Student: The target is the J domain of mouse mitochondrial DnaJ homolog subfamily C member 30.

Target sequence: ALYELLGVPSTATQAQIKAAYYRQSFLYHPDRNPGSAEAAERFTRVSEAYLVLGSTILRRKYDRGL

Starting nanobody, numbered sequentially along its chain: EVQLVESGGGLVEAGGSLRLSCVASGLSISFYSLAWFRQVPGQEREFVSHILDIDGGTYYADSVKGRFTISRDNAKNAMYLQMNELKPDDTAVYYCAARASYSRGEISADIVLFWGQGTQVTVSS

Predicted structure:
């Protein structure tokens, strides 16, 4: 699920989520992983996770359906 | 900016068919479960159909089973609803909806993450 993709617990603060997003984005960035389809997929999935979890409104709706 | 844009609505006689489309931007639908809801003025949004992000499993409200078919095309970033044997009771505004990581059958409206603007379907007798 989305928390697992970012490597944080579901109780993480927004600050912890943001920090995890930056770390994961850096690790899987295309510039650091040229030619890697796995890294590109991971980078996209991390970005999608942050689209949701980085918003308190969307995160609340996401958590409600867990 | 995330947008879900519905199209394909219109006026059709009872017994007819329509195909609704929902095209997404600002997100990749391959990571989302997608659904159609519909709403008649003065009523709550009603679940119609759901397609999972994994394995493509599909679910339908009892009122539409056998008549409606949900599908997705991840390459076009689009979802579709083929509506056959339309009835006047199918008249409503139809909404595209997206929910991440959801594998249960029906999606409640209150857990939807993103909504489209809606497309009107009117079925005349």
């Amino acid at each position: 699920a989305l928390y697992e993709l970012l490597g944080v617990p579901s109780t993480a603060t927004q600050a912890q989520i943001k920090a995890a997003y930056y770390r994961q984005s850096f690790l899987y960035h295309p510039d650091r992983n040229p030619g890697s389809a796995e890294a590109a997929e991971r980078f996209t999935r991390v970005s999608e996770a942050y689209l949701v979890l980085g918003s308190t409104i969307l995160r609340r709706k996401y958590d409600r359906g867990l | 900016e995330v947008q879900l844009v519905e199209s394909g609505g219109g006026l059709v006689e009872a017994g007819g068919s329509l195909r609704l489309s929902c095209v997404a931007s600002g997100l990749s639908i391959s990571f989302y479960s997608l659904a159609w809801f519909r709403q008649v003025p003065g009523q709550e949004r009603e679940f119609v159909s759901h397609i999972l992000d994994i394995d493509g499993g599909t679910y339908y409200a009892d009122s539409v089973k056998g008549r409606f078919t949900i599908s997705r095309d991840n390459a076009k970033n689009a979802m579709y609803l083929q509506m056959n044997e339309l009835k006047p009771d199918d008249t409503a505004v139809y909404y595209c909806a997206a929910r991440a990581s959801y594998s249960r059958g029906e999606i409640s409206a209150d857990i939807v993450l993103f909504w489209g603007q809606g497309t009107q379907v009117t079925v005349s007798s």

All structures and binding outcomes here are computed predictions, not measurements.

The first step is L27R, Y102T and F114Y. Binder L27 grazes target E48 and L51, binder Y102 grazes target G65, and binder F114 rests on target L51 and L58. Is this likely to make the binder stickier?

Tutor: No, likely far less sticky, with no reliable pose. Added polarity near the target's leucines may be to blame. The start remains our reference, the best design so far, on which each step builds.

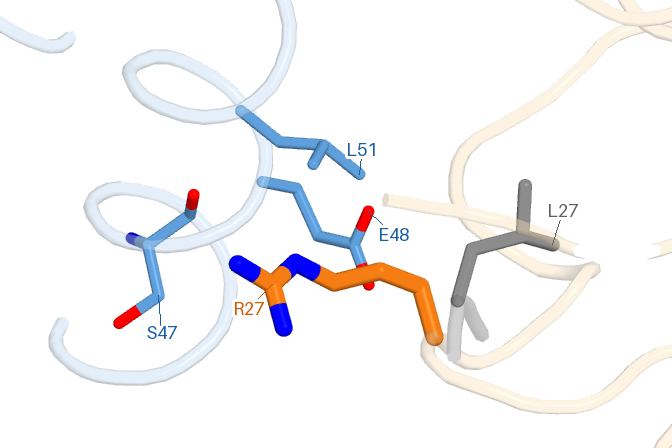
L27R is overlaid on the reference pose near target E48 and L51, with the old side chain gray, the new one orange and target residues blue. The close-ups each come from a single predicted structure, whose polar contacts are dashed; some don't hold up in repeat predictions, and the text doesn't count them.

Student: Rate F31Y, Y32S, S101N and D110F: helps, hurts, or neutral? In CDR1, F31 lies against target T44, R45 and E48, and Y32 hydrogen-bonds to that glutamate. In CDR3, S101 meets target Y62, and D110's backbone bonds to target R64.

Tutor: Hurts badly, in the prediction. No dependable pose emerges, perhaps partly because serine at 32 is too short to replace the ring.

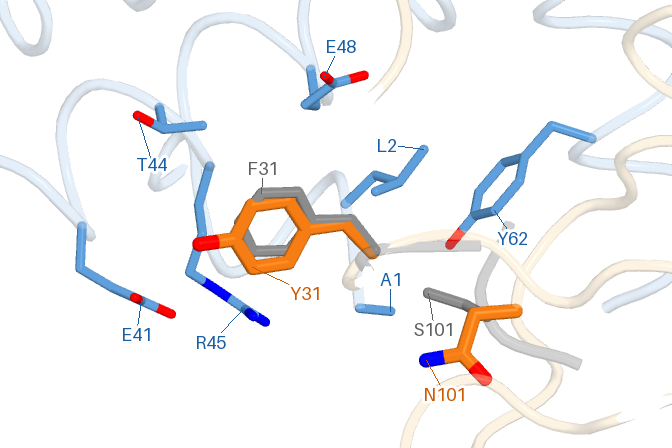
F31Y and S101N are overlaid near target T44, R45, E48 and Y62.

Student: Do G26Y, F31P, R99G and F114I reduce affinity? Besides both phenylalanines, they replace G26, which skims target L51, and R99, which bonds to the target backbone at K61 and Y62 and leans on Y62 and G65.

Tutor: Yes, predicted affinity falls sharply. The binder's placement is uncertain, but proline and glycine could disturb both loops.

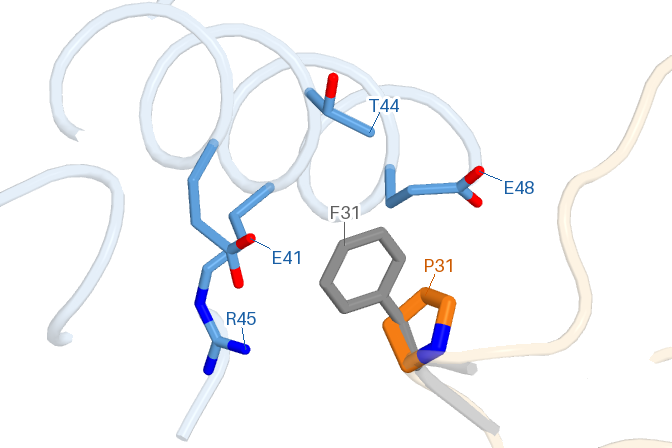
F31P is overlaid near target T44, R45 and E48.

Student: How would you describe the impact of S28T, F31Y, R99D and D110E? Binder S28 bonds through its backbone to target E48, while the others touch the target around R45, Y62 and R64.

Tutor: Strongly negative, most likely. Without a trustworthy pose, contacts cannot explain it.

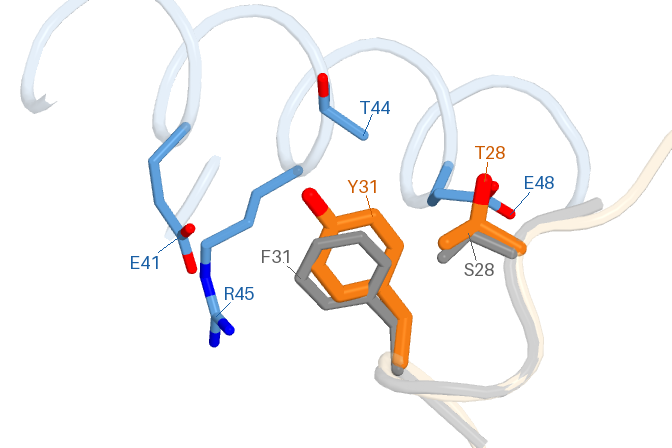
F31Y and S28T are overlaid near target T44, R45 and E48.

Student: Are G26D, S28Y and D110S likely to make the binder stickier? The old residues meet target L51, E48 and R64, respectively.

Tutor: No, likely much less sticky. The complex is unresolved; an acid and a bulky ring may be unwelcome near target E48.

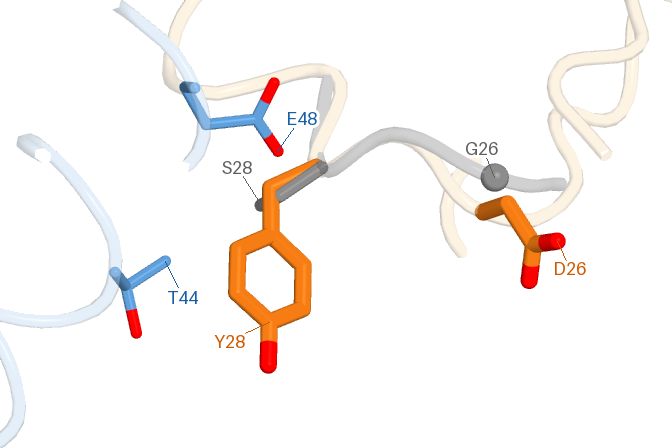
G26D and S28Y are overlaid near target T44 and E48.

Student: Rate L27I, S101Y, Y102N and D110E. Binder L27 and Y102 only brush the target, while S101 sits on target Y62 and D110 bonds to target R64.

Tutor: Hurts, as modelled, though less severely than the earlier steps. The pose is uncertain, but tyrosine at 101 might crowd target Y62.

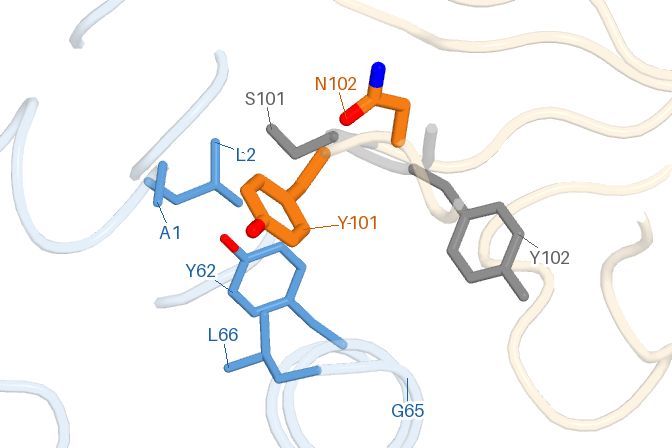
S101Y and Y102N are shown with target L2, Y62 and G65.

Student: Do S28T, R99D, I111V and V112I reduce affinity? Alongside the hydrogen-bonding S28 and R99, they change I111, which lies on target R64 and G65, and V112, which grazes target K61.

Tutor: Yes, computed affinity drops steeply. No convincing pose shows which substitution is responsible.

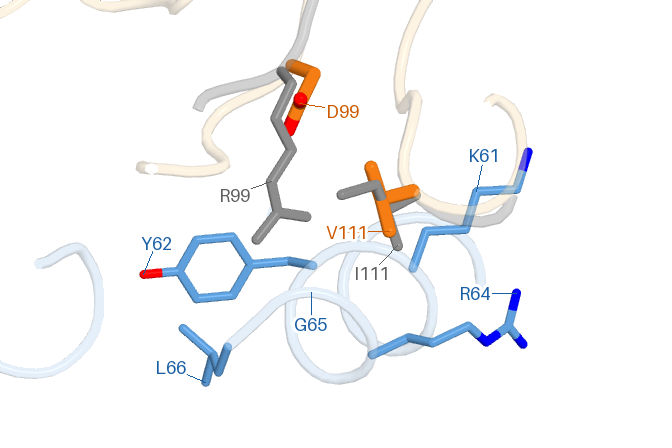
R99D and I111V are overlaid near target K61, Y62, R64 and G65.

Student: What is the impact of S28N, R104T, D110E and F114L? The first three positions hydrogen-bond with target E48, G65 and R64, and F114 covers target L51 and L58.

Tutor: Very negative, most likely. The binder finds no clear placement, possibly because shorter side chains at 104 and 114 cannot reach their partners.

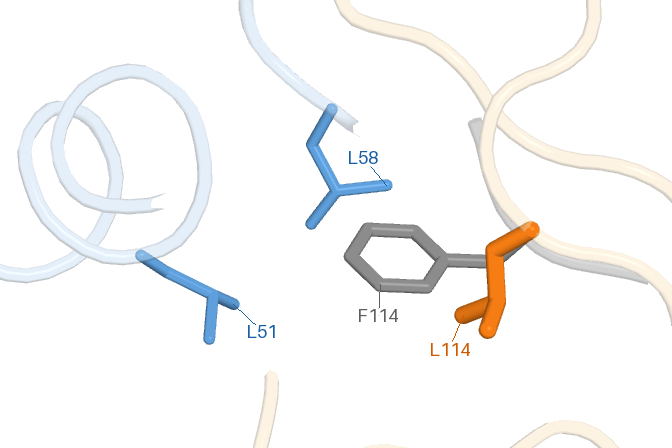
F114L is overlaid near target L51 and L58.

Student: Are S28T, F31Y and Y32W likely to make the binder stickier? All three old residues touch target E48, S28 and Y32 by hydrogen bonds and F31 by packing.

Tutor: Yes, likely far stickier, and this becomes the reference. T28 keeps the backbone bond to target E48 and adds another hydrogen bond to it. Y31 lies against target E41, T44 and R45. W32 still bonds to target E48 and also presses on it and on target V52, while binder V2 and F114 stop packing against target L51.

Tryptophan offers a hydrogen-bond donor on a broad ring, which plausibly suits an acid beside a nonpolar patch. Still, the three substitutions share the credit.

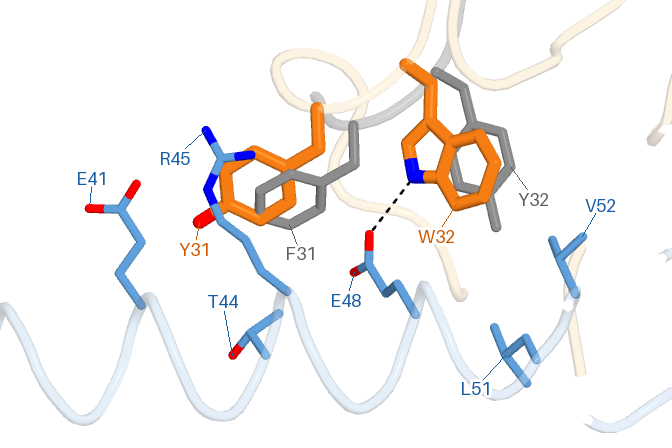
F31Y and Y32W are shown with target E41, T44, R45, E48 and V52.

Student: Rate T28F, R99Y and D110S. Binder T28 bonds to target E48, R99 to the target backbone at K61 and Y62, and D110 to target R64.

Tutor: Hurts greatly, by prediction. There is no reliable pose, though phenylalanine lacks the hydroxyl that probably helps T28 hold the glutamate.

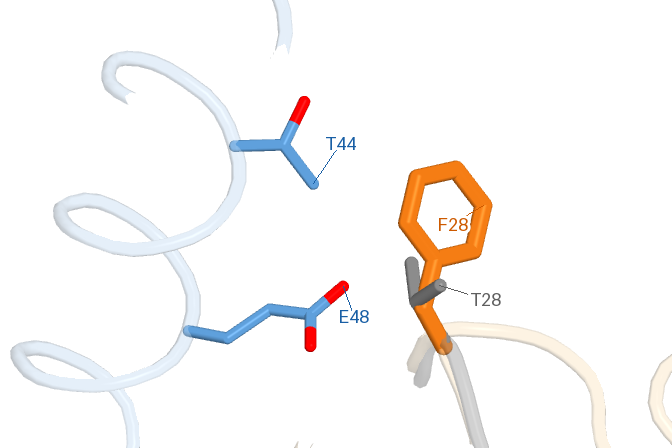
T28F is overlaid near target T44 and E48.

Student: Do L27M, W32Y, R99N and I111L reduce affinity? L27 skims target E48 and L51, W32 engages target E48 and V52, and R99 and I111 both rest against target G65.

Tutor: Yes, expected affinity is much lower, and the placement is doubtful. Shrinking the ring at 32 may sacrifice useful packing.

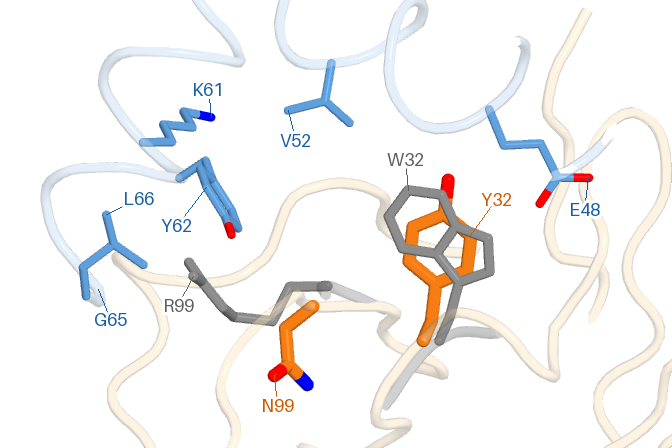
W32Y and R99N are overlaid near target E48, V52, K61 and Y62.

Student: How would you describe the impact of T28S, Y31F, W32Y and V112I? They restore the original CDR1 in place of the residues gripping target E41 through V52, and alter a light touch on target K61.

Tutor: Strongly negative, most likely. S28 keeps only its backbone bond, F31 loses target E41, and Y32 bonds to target E48 without the tryptophan's packing. Binder V2 regains target L51, and I112 still just grazes target K61, so the CDR1 reversal is the likelier cause.

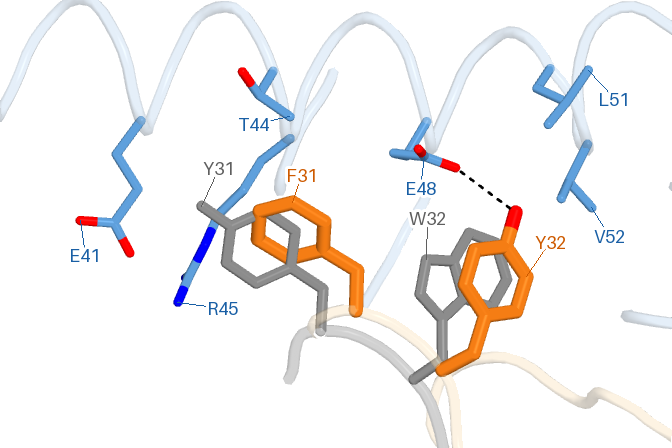
Y31F and W32Y are shown with target E41, R45, E48 and V52.

Student: Are R99D, Y102R, D110E and V112I likely to make the binder stickier? R99 bonds to the target backbone, Y102 now has no stable partner, D110's backbone bonds to target R64, and V112 brushes target K61.

Tutor: Yes, likely stickier, and all four enter the reference. E110 forms a salt bridge with target R64, presumably helped by glutamate's longer reach. D99 and R102 make no lasting contact, and I112 remains peripheral. Target L2 now meets binder W32 instead of A100.

The bridge may explain the gain, but no substitution is isolated. R99D and D110E also appear together in the fourth step, which lacks W32, so context seems to matter.

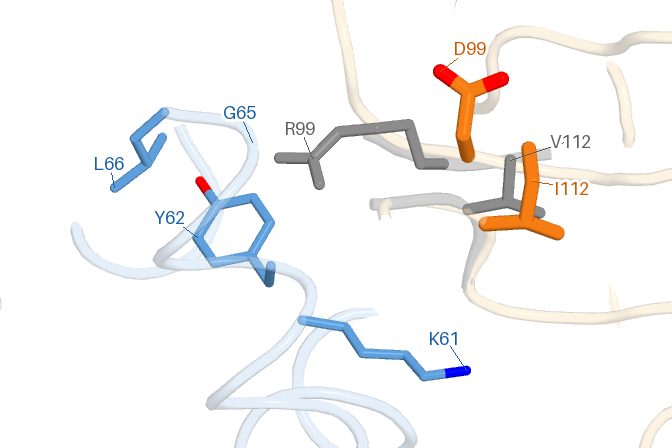
R99D and V112I are shown with target K61, Y62 and G65.

Student: Rate Y31D, A100I and L113D. Y31 covers target E41, T44 and R45, A100 touches target Y62, and L113 nestles among target V52, K61 and Y62.

Tutor: Hurts severely, in the model, leaving no credible pose. Burying an acid at 113 is probably costly, and removing the ring at 31 may add to that.

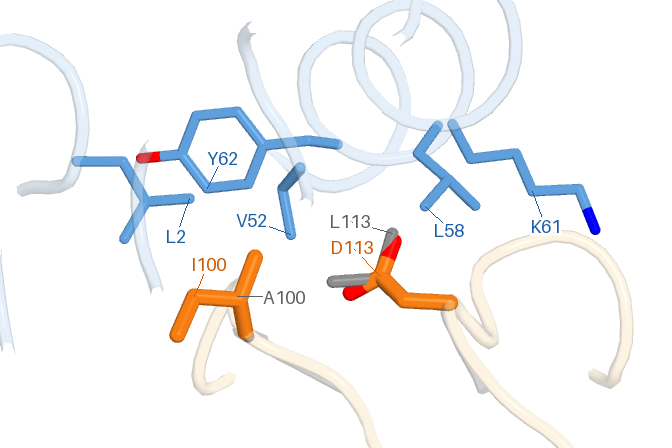
L113D and A100I are overlaid near target V52, K61 and Y62.

Student: Do G26P, Y31F and I112D reduce affinity? G26 lightly touches target E48 and L51, Y31 lies along the same helix, and I112 skims target K61.

Tutor: Yes, predicted affinity decreases a lot. F31 keeps the ring's contacts and adds target E48, and D112 gains a backbone hydrogen bond with target K61. However, the E110 salt bridge and W32's contact with target L2 disappear, and those losses may outweigh the local gains.

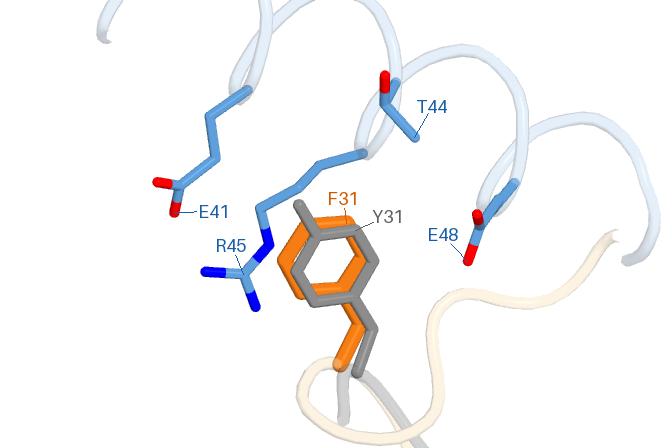
Y31F is shown with target E41, T44, R45 and E48.

Student: What is the impact of T28R, W32Y, I111S and I112E? T28 and W32 hold target E48, W32 also meets target L2 and V52, and the isoleucines touch target G65 and, faintly, K61.

Tutor: Heavily negative, most likely. The pose is unsettled. Arginine might seem a match for the target's glutamate, but it may be too long here, and the other changes remove nonpolar surface.

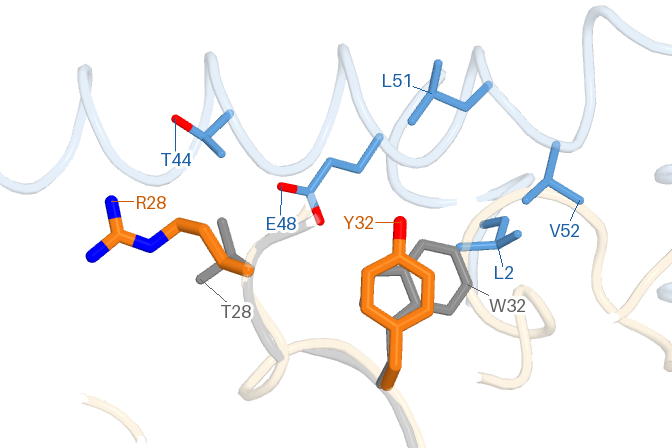
W32Y and T28R are overlaid near target L2, E48 and V52.

Student: Are L27N, T28Y, Y31D and A100I likely to make the binder stickier? The first three positions line the target helix from E41 to L51, and A100 sits on target Y62.

Tutor: No, likely far less sticky. With no firm placement, crowding at 28 and 100 and lost packing at 31 are only guesses.

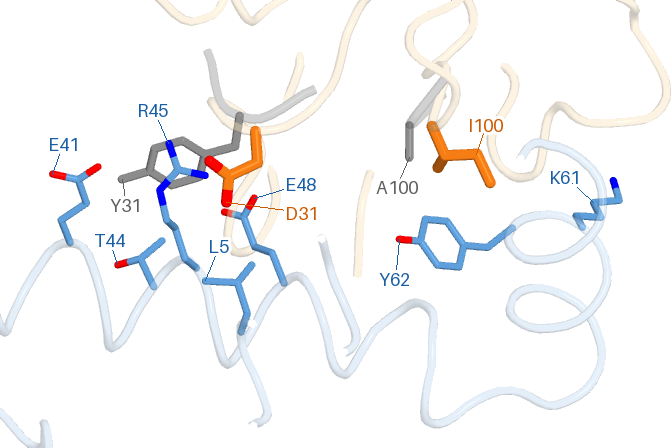
Y31D and A100I are overlaid near target E41, R45 and Y62.

Student: Rate T28S, S30D and D55G. T28 bonds to target E48, while binder S30 and, in CDR2, D55 have no persistent target contact.

Tutor: Hurts considerably, by prediction. S28 retains only the backbone bond, the E110 salt bridge goes, and W32 leaves target L2. Binder R102 also comes near the like-charged target R45. Threonine's methyl group may help orient its hydroxyl, though the other substitutions could shift the loops indirectly.

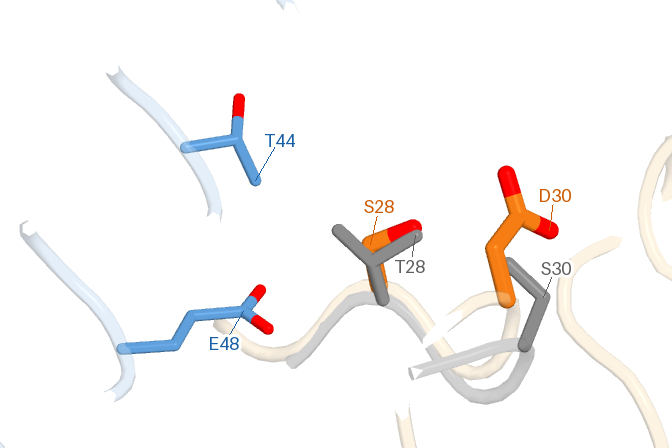
T28S and S30D are shown with target T44 and E48.

Student: Which design is best overall, and what does this target want?

Tutor: The best carries S28T, F31Y, Y32W, R99D, Y102R, D110E and V112I, and is predicted to bind far better than the start.

Final sequence: EVQLVESGGGLVEAGGSLRLSCVASGLTISYWSLAWFRQVPGQEREFVSHILDIDGGTYYADSVKGRFTISRDNAKNAMYLQMNELKPDDTAVYYCAADASRSRGEISAEIILFWGQGTQVTVSS

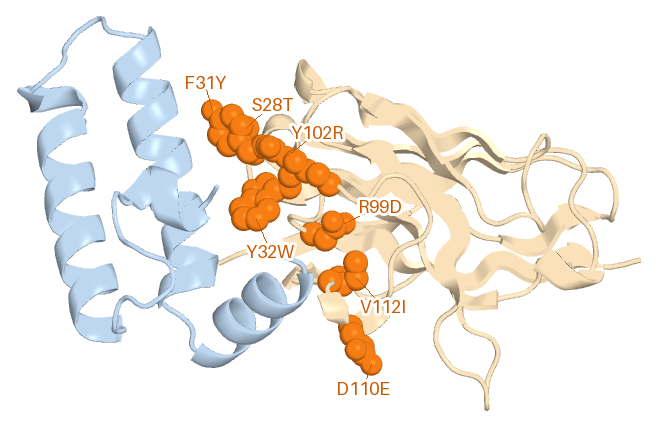
The final complex shows the target in pale blue and the binder in pale orange, with side chains that differ from the start as orange spheres.

In CDR1, the predictions favor a small hydrogen-bonding threonine at 28 facing target E48, and tyrosine at 31 against target E41, T44 and R45. At 32 they favor tryptophan, which bonds to target E48 while covering target L2 and V52.

In CDR3, they favor glutamate at 110, long enough to reach target R64. Nonpolar residues supply the rest: small A100 on target Y62, I111 on target G65, L113 among target V52, K61 and Y62, and F114 on target V52 and L58.

They disfavor designs with bulk at 28 or 100, a smaller residue at 32, or aspartate at 31 or 113. Because every step combines substitutions, these preferences are inferences, and they are safest taken together.